Reading a Minibinder's Interface with a Coiled Coil Hairpin

A valine stands out on one helix of this target, a small greasy side chain surrounded by arginines and glutamates. The target is the CT398-like coiled coil hairpin domain-containing protein from Pseudoclavibacter, and the binder is a 65-residue design with two helices joined by an acidic loop. Every structure and every change in binding described here is a prediction, and none is a measurement.

Target sequence: MRASPEIQRRLLDLAELDARRTRLQHRANTMPEQQQLKGMEQARVEHRAWVARATGALEDARAELKRVQDDTMLVEQRLERDRQRQSTSSSVKDVQGLESEIETLLRRRALLDDAQLEVMQRVEDAERELERATSAQAAVELDAEQLVTRRDAARAELQAEAKVIAGARKALLPGLPAELVELYERQRERYGVGAAELVGQVTTGSNVTLDAADVARILAASPDEVLLCPDSNAILVRTQRSASTAGARADDA

Starting binder: MSKKKIFKVLLEFFQEELAEVFQEYKINRLFFGDDDDDDDDEKNLKEKITEIIEDFFSLLKRYFK

The two are predicted to dock like this:
């Protein structure tokens, strides 16, 4: 395959854009803010569950308090009816029966009074527990909100850079022969790198030093000949830096 | 009663995690467009969804035995 040296050098621009895109995706997949949010997941779930349990306990205690209060009201209503009947009755036997029932109702009311105090303590304890759980959850969620804000800002920066890279890549491709782009993409997909520069004896991207015999063969080839790196199989592009004095041992081959 | 509230909390958290994974997938598609990485992106999405599901059932087992 043949292409002018200028066209071949444009592949290095394409390779740099693709390398930047790969680094950008790596940064997006390894964001410290997202890792920190994932590290908080257990604590966030635990605090939300704690608030739910405390809420349920308070509801249960309030429901029990209401049952005790309702029972107390029924006992008080019956006491009032029995006392009124007692005050209006002319039967000694009826008055004695009502007196016995009133004594039973008074004992039951005393038991309900004791139960109400016990349940009121449960309500107060549940209220305090809910307050503790809610305060603890709020602190954890505030920390998470700060991380979300930082992560979203960092993601927006990565997205903006990705759009710049995509635009530059789109602008570069129409100036390249289709066959050369197809080779570039095939080598990039298969071997990880589509094109690399020869700088002295070293290939860019992999930073591998090539054998002096290979470098000599590569430099001797026609400038229009498209070459593949013998090490990476990327398209190997010759530039002014290929004759660099850093490779001063090129006479060794 | 409290068991219903705990289940709702775990379900809401599970839904939040799923929404984040799908948002992350959409963002990755924006970075690469229509290239040959579609299968790798789908595999990564499936792995993350599987992990979230496993975590959800682990939490259910922890709170409900």
């Amino acid at each position: 395959m043949r292409a002018s040296p200028e066209i071949q050098r444009r592949l290095l621009d394409l390779a740099e854009l693709d390398a930047r895109r790969t680094r950008l995706q790596h940064r997006a997949n390894t964001m410290p803010e997202q890792q920190q949010l994932k590290g908080m997941e257990q604590a966030r779930v635990e605090h939300r569950a704690w608030v739910a349990r405390a809420t349920g306990a308070l509801e249960d205690a309030r429901a029990e308090l209401k049952r005790v209060q309702d029972d107390t009201m029924l006992v008080e209503q019956r006491l009032e009816r029995d006392r009124q009947r007692q005050s209006t009755s002319s039967s000694v036997k009826d008055v004695q029966g009502l007196e016995s029932e009133i004594e039973t109702l008074l004992r039951r009311r005393a038991l309900l009074d004791d139960a109400q105090l016990e349940v009121m303590q449960r309500v107060e304890d549940a209220e305090r527990e809910l307050e503790r759980a809610t305060s603890a959850q709020a602190a954890v969620e505030l920390d998470a909100e700060q991380l979300v804000t930082r992560r979203d800002a960092a993601r927006a920066e990565l997205q903006a850079e990705a759009k710049v890279i995509a635009g530059a890549r789109k602008a570069l491709l129409p100036g390249l022969p289709a066959e050369l782009v197809e080779l570039y993409e095939r080598q990039r997909e298969r071997y990880g790198v589509g094109a690399a520069e020869l700088v002295g004896q070293v290939t860019t991207g992999s930073n591998v030093t090539l054998d002096a015999a290979d470098v000599a063969r590569i430099l001797a080839a026609s400038p229009d000949e498209v070459l593949l790196c013998p090490d990476s199989n990327a398209i190997l592009v010759r530039t002014q830096r290929s004759a660099s004095t850093a490779g001063a041992r090129a006479d060794d081959a | 009663m409290s068991k219903k509230k705990i289940f709702k909390v775990l379900l809401e958290f599970f839904q939040e995690e799923l929404a984040e994974v799908f948002q992350e997938y959409k963002i990755n598609r924006l970075f690469f467009g229509d290239d040959d990485d579609d299968d790798d992106d789908e595999k990564n999405l499936k792995e993350k969804i599987t992990e979230i599901i496993e975590d959800f059932f682990s939490l259910l087992k922890r709170y409900f035995k």

Each trial mutates the best design so far, which at first is the starting binder.

Q: The binder's Phe13, in the first helix, rests against that valine, Val45, and the target's Glu41. What does F13I do?

A: The mutant is predicted to bind worse and is set aside. The model cannot place it with confidence, so there are no new contacts to read. Isoleucine is still hydrophobic, but it probably covers less of the patch than a flat ring does.

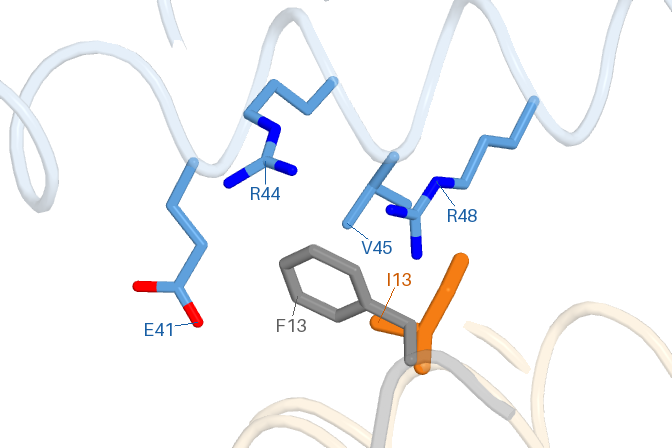
F13I beside the target's Glu41, Arg44, Val45 and Arg48, with the old side chain in gray, the new one in orange and target residues in blue. In every panel, a dashed line is a polar contact in that particular model; the discussion ignores those that don't recur across predictions.

Q: The binder's Phe32 lies against the target's Arg21 and Gln25, while Tyr63, in its second helix, covers the target's Ala49. How does F32D/Y63R fare?

A: It is far less likely to bind, by the model, and is dropped. No reliable complex emerges. Trading two rings for charges may cost too much packing, though we cannot divide the blame.

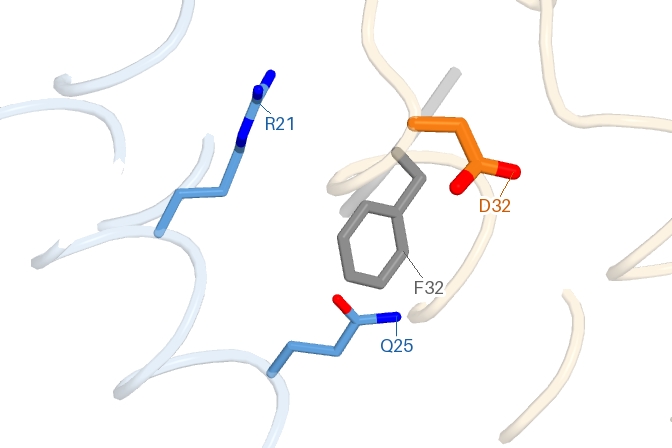
F32D with the target's Arg21 and Gln25.

Q: Glu24, in the binder's first helix, only grazes the target's Arg155. What if E24Q/Y63V changes it along with the tyrosine over the target's Ala49?

A: The pair is expected to hurt and is not kept. Its placement is uncertain. Glutamine gives up a negative charge near an arginine, and valine has less reach than tyrosine; either could matter.

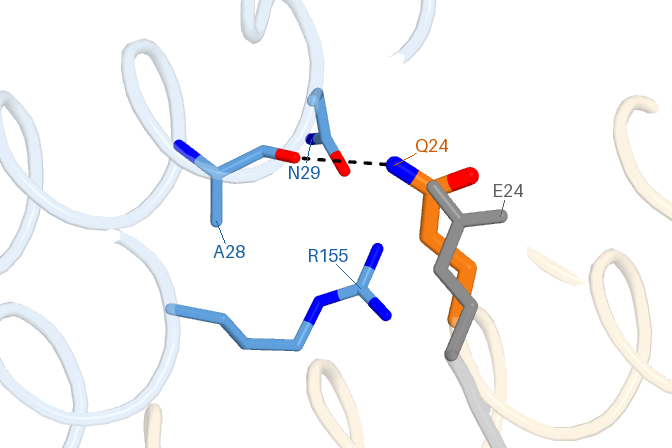
E24Q near the target's Ala28, Asn29 and Arg155.

Q: Back at the binder's Phe13, which covers the target's Glu41 and Val45, what about F13L?

A: Leucine is computed to be strongly unfavorable, so phenylalanine stays. Again there is no trustworthy structure. Two aliphatic replacements have now each lost on their own, suggesting that hydrophobicity alone is not enough here.

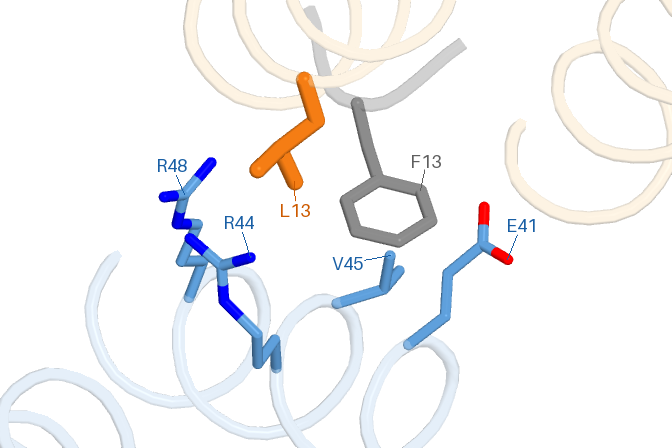
F13L among the target's Glu41, Arg44, Val45 and Arg48.

Q: F13Y/Y63H puts different rings where the binder meets the target's Glu41 and Val45, and its Ala49. What happens?

A: This design is predicted to bind worse and is discarded. The model offers no dependable arrangement. Tyrosine's hydroxyl may be awkward to accommodate at position 13, but the histidine could also be responsible.

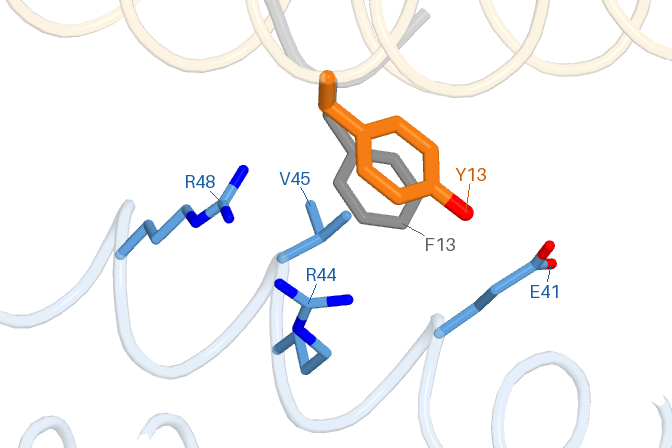
F13Y next to the target's Glu41, Arg44, Val45 and Arg48.

Q: Late in the binder's first helix, Phe31 touches the target's Leu158, Gln159 and Ala162. What comes of F31Y?

A: Predicted binding is about unchanged, and the mutation is not adopted. Tyr31 keeps the target's Gln159 and Ala162 but exchanges Leu158 for Lys163, while the binder's Asp34 gains a salt bridge to the target's Arg21. This spot appears to have room for a hydroxyl.

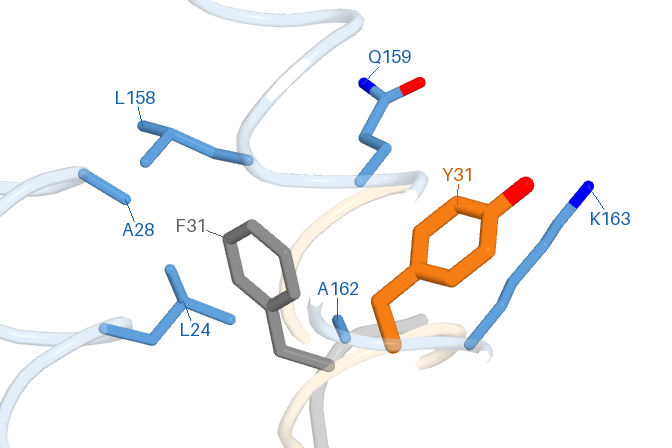
F31Y with the target's Leu158, Gln159, Ala162 and Lys163.

Q: Near the start of the first helix, the binder's Ile6 leans on the target's Arg53. What is the effect of I6V?

A: The mutant is more likely to bind, by the model, and becomes the best design so far. Val6 leans on the same arginine, so the contacts do not explain the gain. Perhaps one carbon fewer lets the helix sit more comfortably.

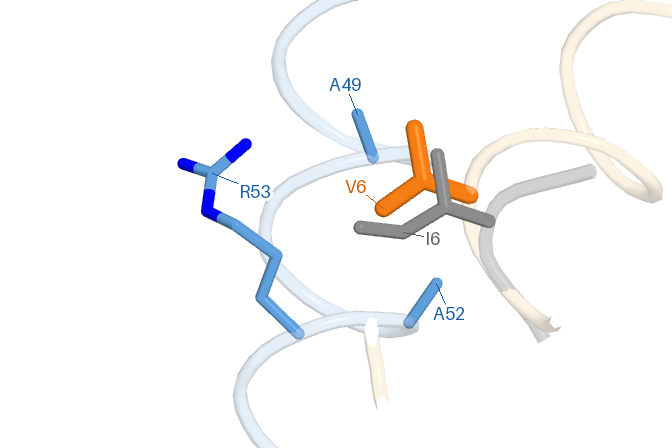
I6V facing the target's Ala49, Ala52 and Arg53.

Q: In this design the binder's Glu24 forms a salt bridge with the target's Arg155. How does E24K turn out?

A: It is expected to hurt badly, and glutamate remains. The binder's position can no longer be predicted confidently. The likely reason is that reversing the charge replaces attraction to the arginine with repulsion.

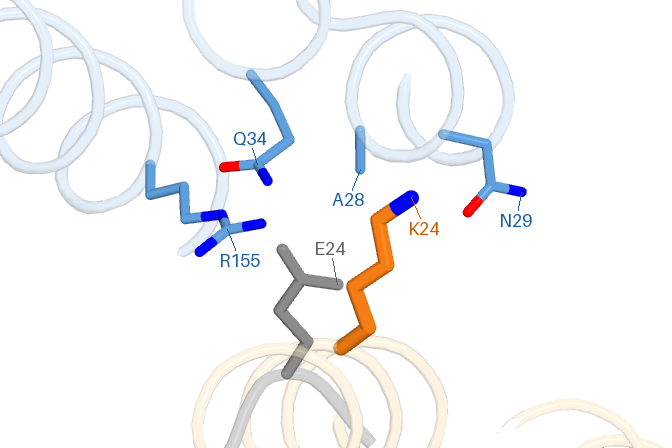
E24K beside the target's Ala28, Asn29, Gln34 and Arg155.

Q: The binder's Phe13 now touches the target's Glu41, Val45 and Arg48, and its Tyr63 still covers the target's Ala49. Where does F13W/Y63N lead?

A: The pair is computed to be roughly neutral and is not carried forward. Trp13 lies on the target's Val45 and hydrogen-bonds to Glu41, while Asn63 hydrogen-bonds to the target's Arg53. The binder's Glu51 also pairs with the target's Lys38. A larger ring seems tolerable at 13, although one mutation could be offsetting the other.

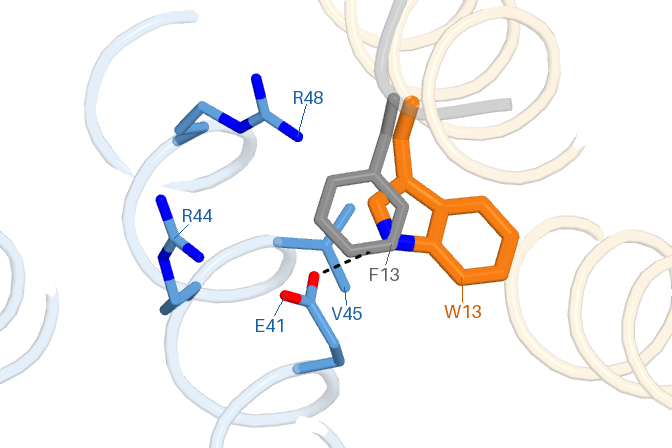
F13W against the target's Glu41, Arg44, Val45 and Arg48.

Q: The binder's Val9 sits against the target's Arg48, one turn from the phenylalanine on the target's Glu41, Val45 and Arg48. What should we expect from V9I/F13Y?

A: Binding is predicted to be much worse, and neither mutation is kept. The complex is too uncertain to inspect. Enlarging two neighbors on one helical face may crowd the interface.

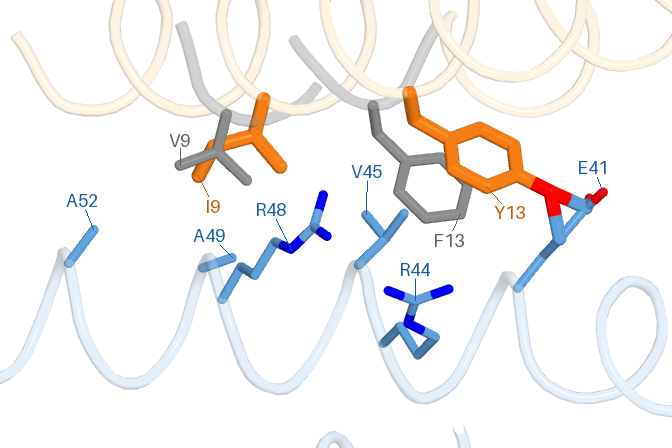
V9I/F13Y with the target's Glu41, Val45, Arg48 and Ala52.

Q: The binder's Phe31 currently contacts the target's Gln159, Ala162 and Lys163, and its Tyr63 the target's Ala49. What does F31T/Y63H bring?

A: The pair is computed to be favorable and joins Val6 in the best design so far. Thr31 touches only the target's Gln159, while His63 hydrogen-bonds to the target's Glu46 and Arg53. The binder's Glu51 gains a salt bridge to the target's Lys38, and its Glu24 loses the one to Arg155. Histidine can both donate and accept hydrogen bonds, which plausibly suits this polar spot, but neither mutation is tested alone. Its presence here does make tyrosine the likelier culprit in F13Y/Y63H.

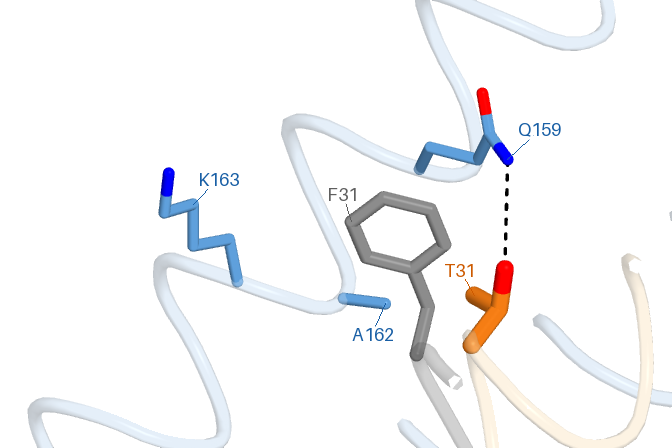
F31T near the target's Gln159, Ala162 and Lys163.

Q: In the first helix, the binder's Ser2 brushes the target's Ala52, Arg53 and Gly56, and its Glu16 forms a salt bridge with the target's Arg48. How about S2G/E16M?

A: This one is less likely to bind, by the model, and is left behind. Gly2 skims only the target's Gly56, and Met16 makes faint contact with the target's Arg44 and Arg48, though the binder's Phe13 adds packing on Arg44. The lost salt bridge is a plausible cause, and glycine may also loosen the helix.

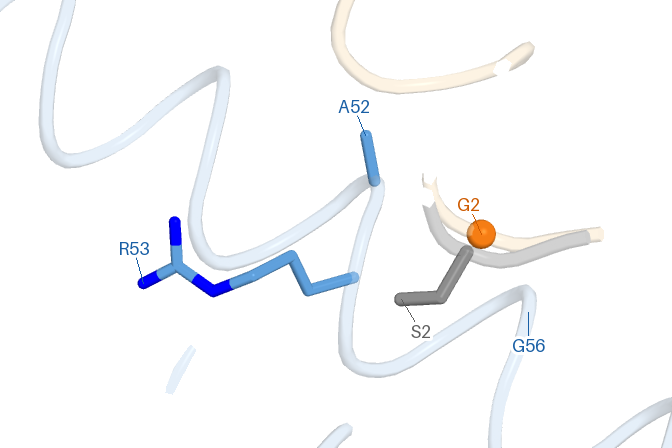
S2G by the target's Ala52, Arg53 and Gly56.

Q: The binder's Val6 rests on the target's Arg53, and Ile27, farther along the same helix, on the target's Arg155 and Gln159. What follows from V6A/I27V?

A: The model predicts far worse binding, so both are rejected. Ala6 scarcely reaches the target's Ala52, and Val27 keeps only Gln159. The binder's Lys5 loses its packing on the target's Ala52, Thr55 and Gly56, although the bridge from its Glu24 to the target's Arg155 returns. Trimming both side chains probably leaves too little contact.

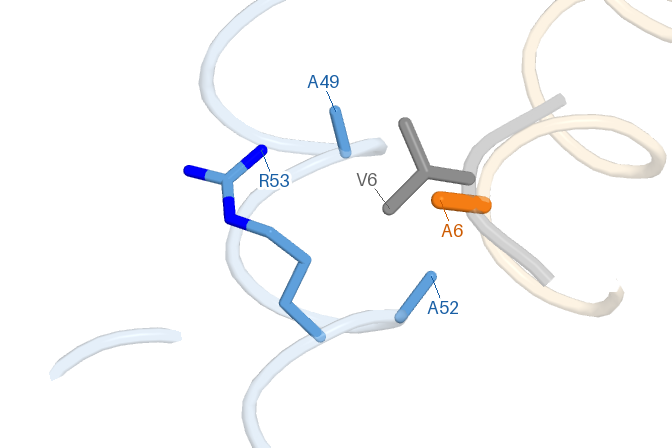
V6A opposite the target's Ala49, Ala52 and Arg53.

Q: The binder's Val9 still meets the target's Arg48, while its Glu24 lightly touches the target's Ala28, Gln34 and Arg155. What does the model make of V9I/E24Y?

A: The combination is computed to be highly unfavorable and goes no further. No convincing complex is found. Both designs with Ile9 fare poorly, but so does every design lacking Glu24, so either mutation could be the cause.

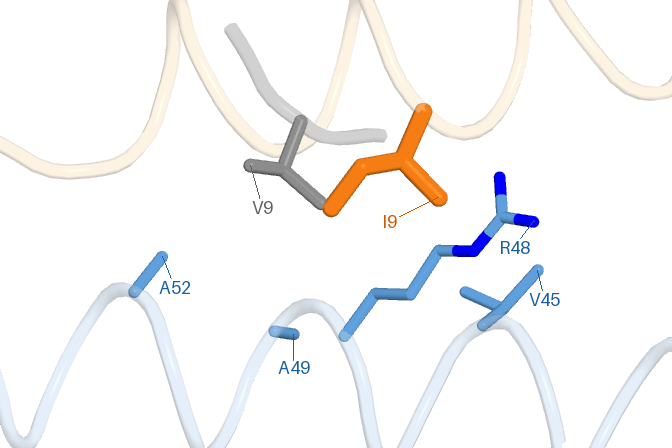
V9I alongside the target's Val45, Arg48, Ala49 and Ala52.

Q: The binder's Phe32 now spreads over the target's Arg21, Leu24, Gln25 and Ala28, and Arg62, in its second helix, pairs with the target's Glu46. What is the result of F32S/R62Q?

A: These mutations are expected to hurt and are dropped. Ser32 hardly meets the target's Arg21 and Gln25, and Gln62 finds no lasting partner. The binder's Glu20 and Glu24 gain hydrogen bonds to the target's Gln34, and its Leu30 replaces Thr31 against the target's Gln159, but its Glu51 and Asp55 lose their bridges to the target's Lys38. The new contacts apparently cannot repay the lost ring and charge pairs.

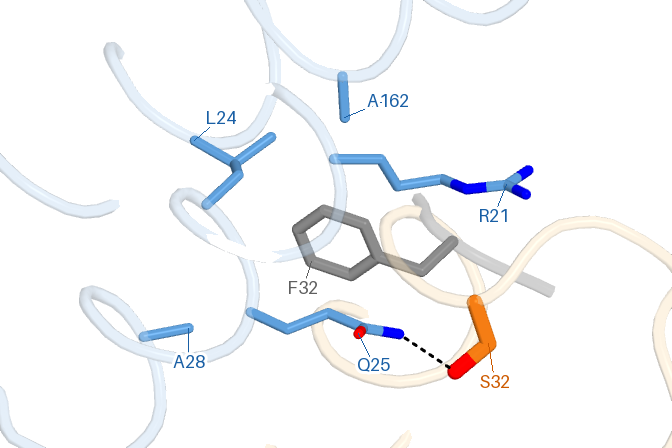
F32S with the target's Arg21, Leu24, Gln25 and Ala28.

Q: F13L/E51D alters the binder's ring on the target's Glu41, Val45 and Arg48, and the second-helix glutamate paired with the target's Lys38. How does it do?

A: By the model it is much less likely to bind, and it is not retained. Its placement is unreliable. Leu13 alone caused a large predicted loss earlier, so we learn little about the shorter acid at 51.

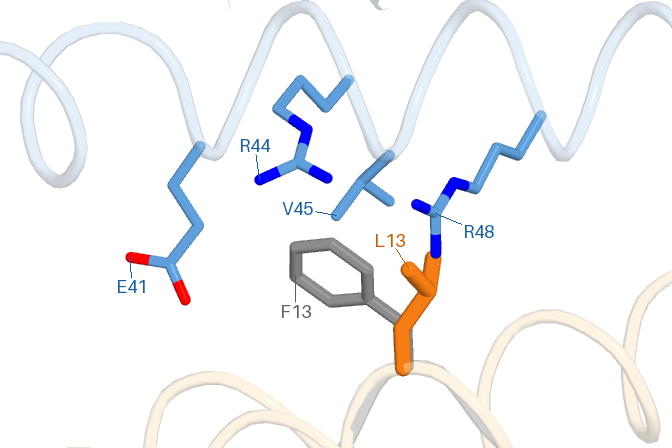
F13L near the target's Glu41, Arg44, Val45 and Arg48.

Q: What happens when V6W replaces the binder's valine against the target's Arg53?

A: The mutant is predicted to bind far worse, and valine stays. Trp6 lies on the target's Ala49 instead, and the binder's Lys5 again loses the target's Ala52, Thr55 and Gly56. Gains elsewhere, from the binder's Phe13, Glu24 and Asn44 to the target's Arg44, Arg155 and Asn29 respectively, do not compensate. The bulky ring probably pries this end of the helix away.

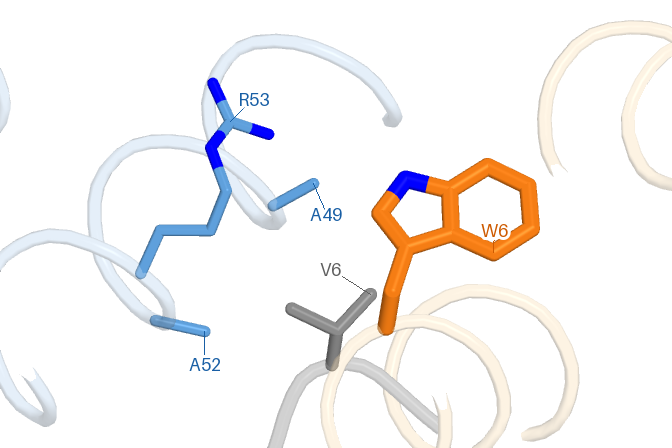
V6W beside the target's Ala49, Ala52 and Arg53.

Q: The binder's Ile27 lies on the target's Arg155 and Gln159, and Leu59, in its second helix, on the target's Val45. What does I27Y/L59N do?

A: The pair is expected to help, and both mutations enter the best design so far. Tyr27 keeps both contacts and adds a hydrogen bond to the backbone of the target's Arg155, whose salt bridge with the binder's Glu24 returns. Asn59 still touches the target's Val45. The new polar contacts may explain the gain, but neither mutation can be credited separately.

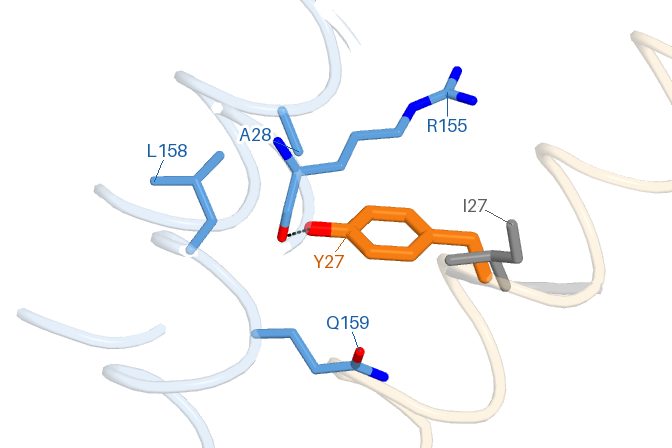
I27Y with the target's Ala28, Arg155, Leu158 and Gln159.

That design, carrying I6V/I27Y/F31T/L59N/Y63H, is the best overall. It is predicted to bind far better than the starting binder, and the model is confident in its interface.

Final binder: MSKKKVFKVLLEFFQEELAEVFQEYKYNRLTFGDDDDDDDDEKNLKEKITEIIEDFFSNLKRHFK

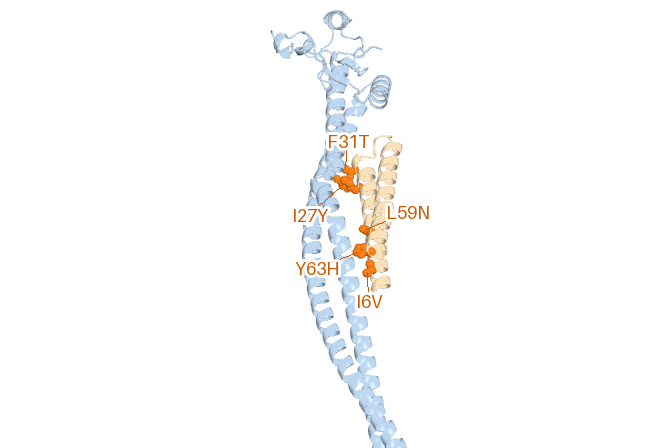
The whole final complex, with the target in pale blue, the binder in pale orange and the side chains that differ from the start as orange spheres.

So what does this target want? Along the binder's first helix, the predictions favor valine at 6 against the target's Ala52 and Arg53, valine at 9 against Arg48 and Ala52, and phenylalanine at 13 over Val45, with tryptophan possibly tolerated there. They also favor keeping Phe32 on the target's Leu24, Gln25 and Ala28.

Around this packing, the favored design matches charges. The binder's Glu16, Glu20, Glu24, Asp34 and Glu51 meet the target's Arg48, Arg151, Arg155, Arg21 and Lys38 respectively, while its Lys5 and Arg62 meet the target's Glu59 and Glu46. Several of these pairs are never tested. Hydrogen-bonding side chains suit binder positions 27, 31 and 63, with tyrosine and threonine by the target's Arg155 and Gln159 and histidine by Glu46 and Arg53, though each arrives as half of a double mutation.

The predictions argue most clearly against leucine or isoleucine at 13, tryptophan at 6 and lysine at 24. On evidence from paired mutations only, they also discourage alanine at 6, isoleucine at 9, tyrosine at 13, a small polar residue at 32, and giving up the charges at 16 and 62.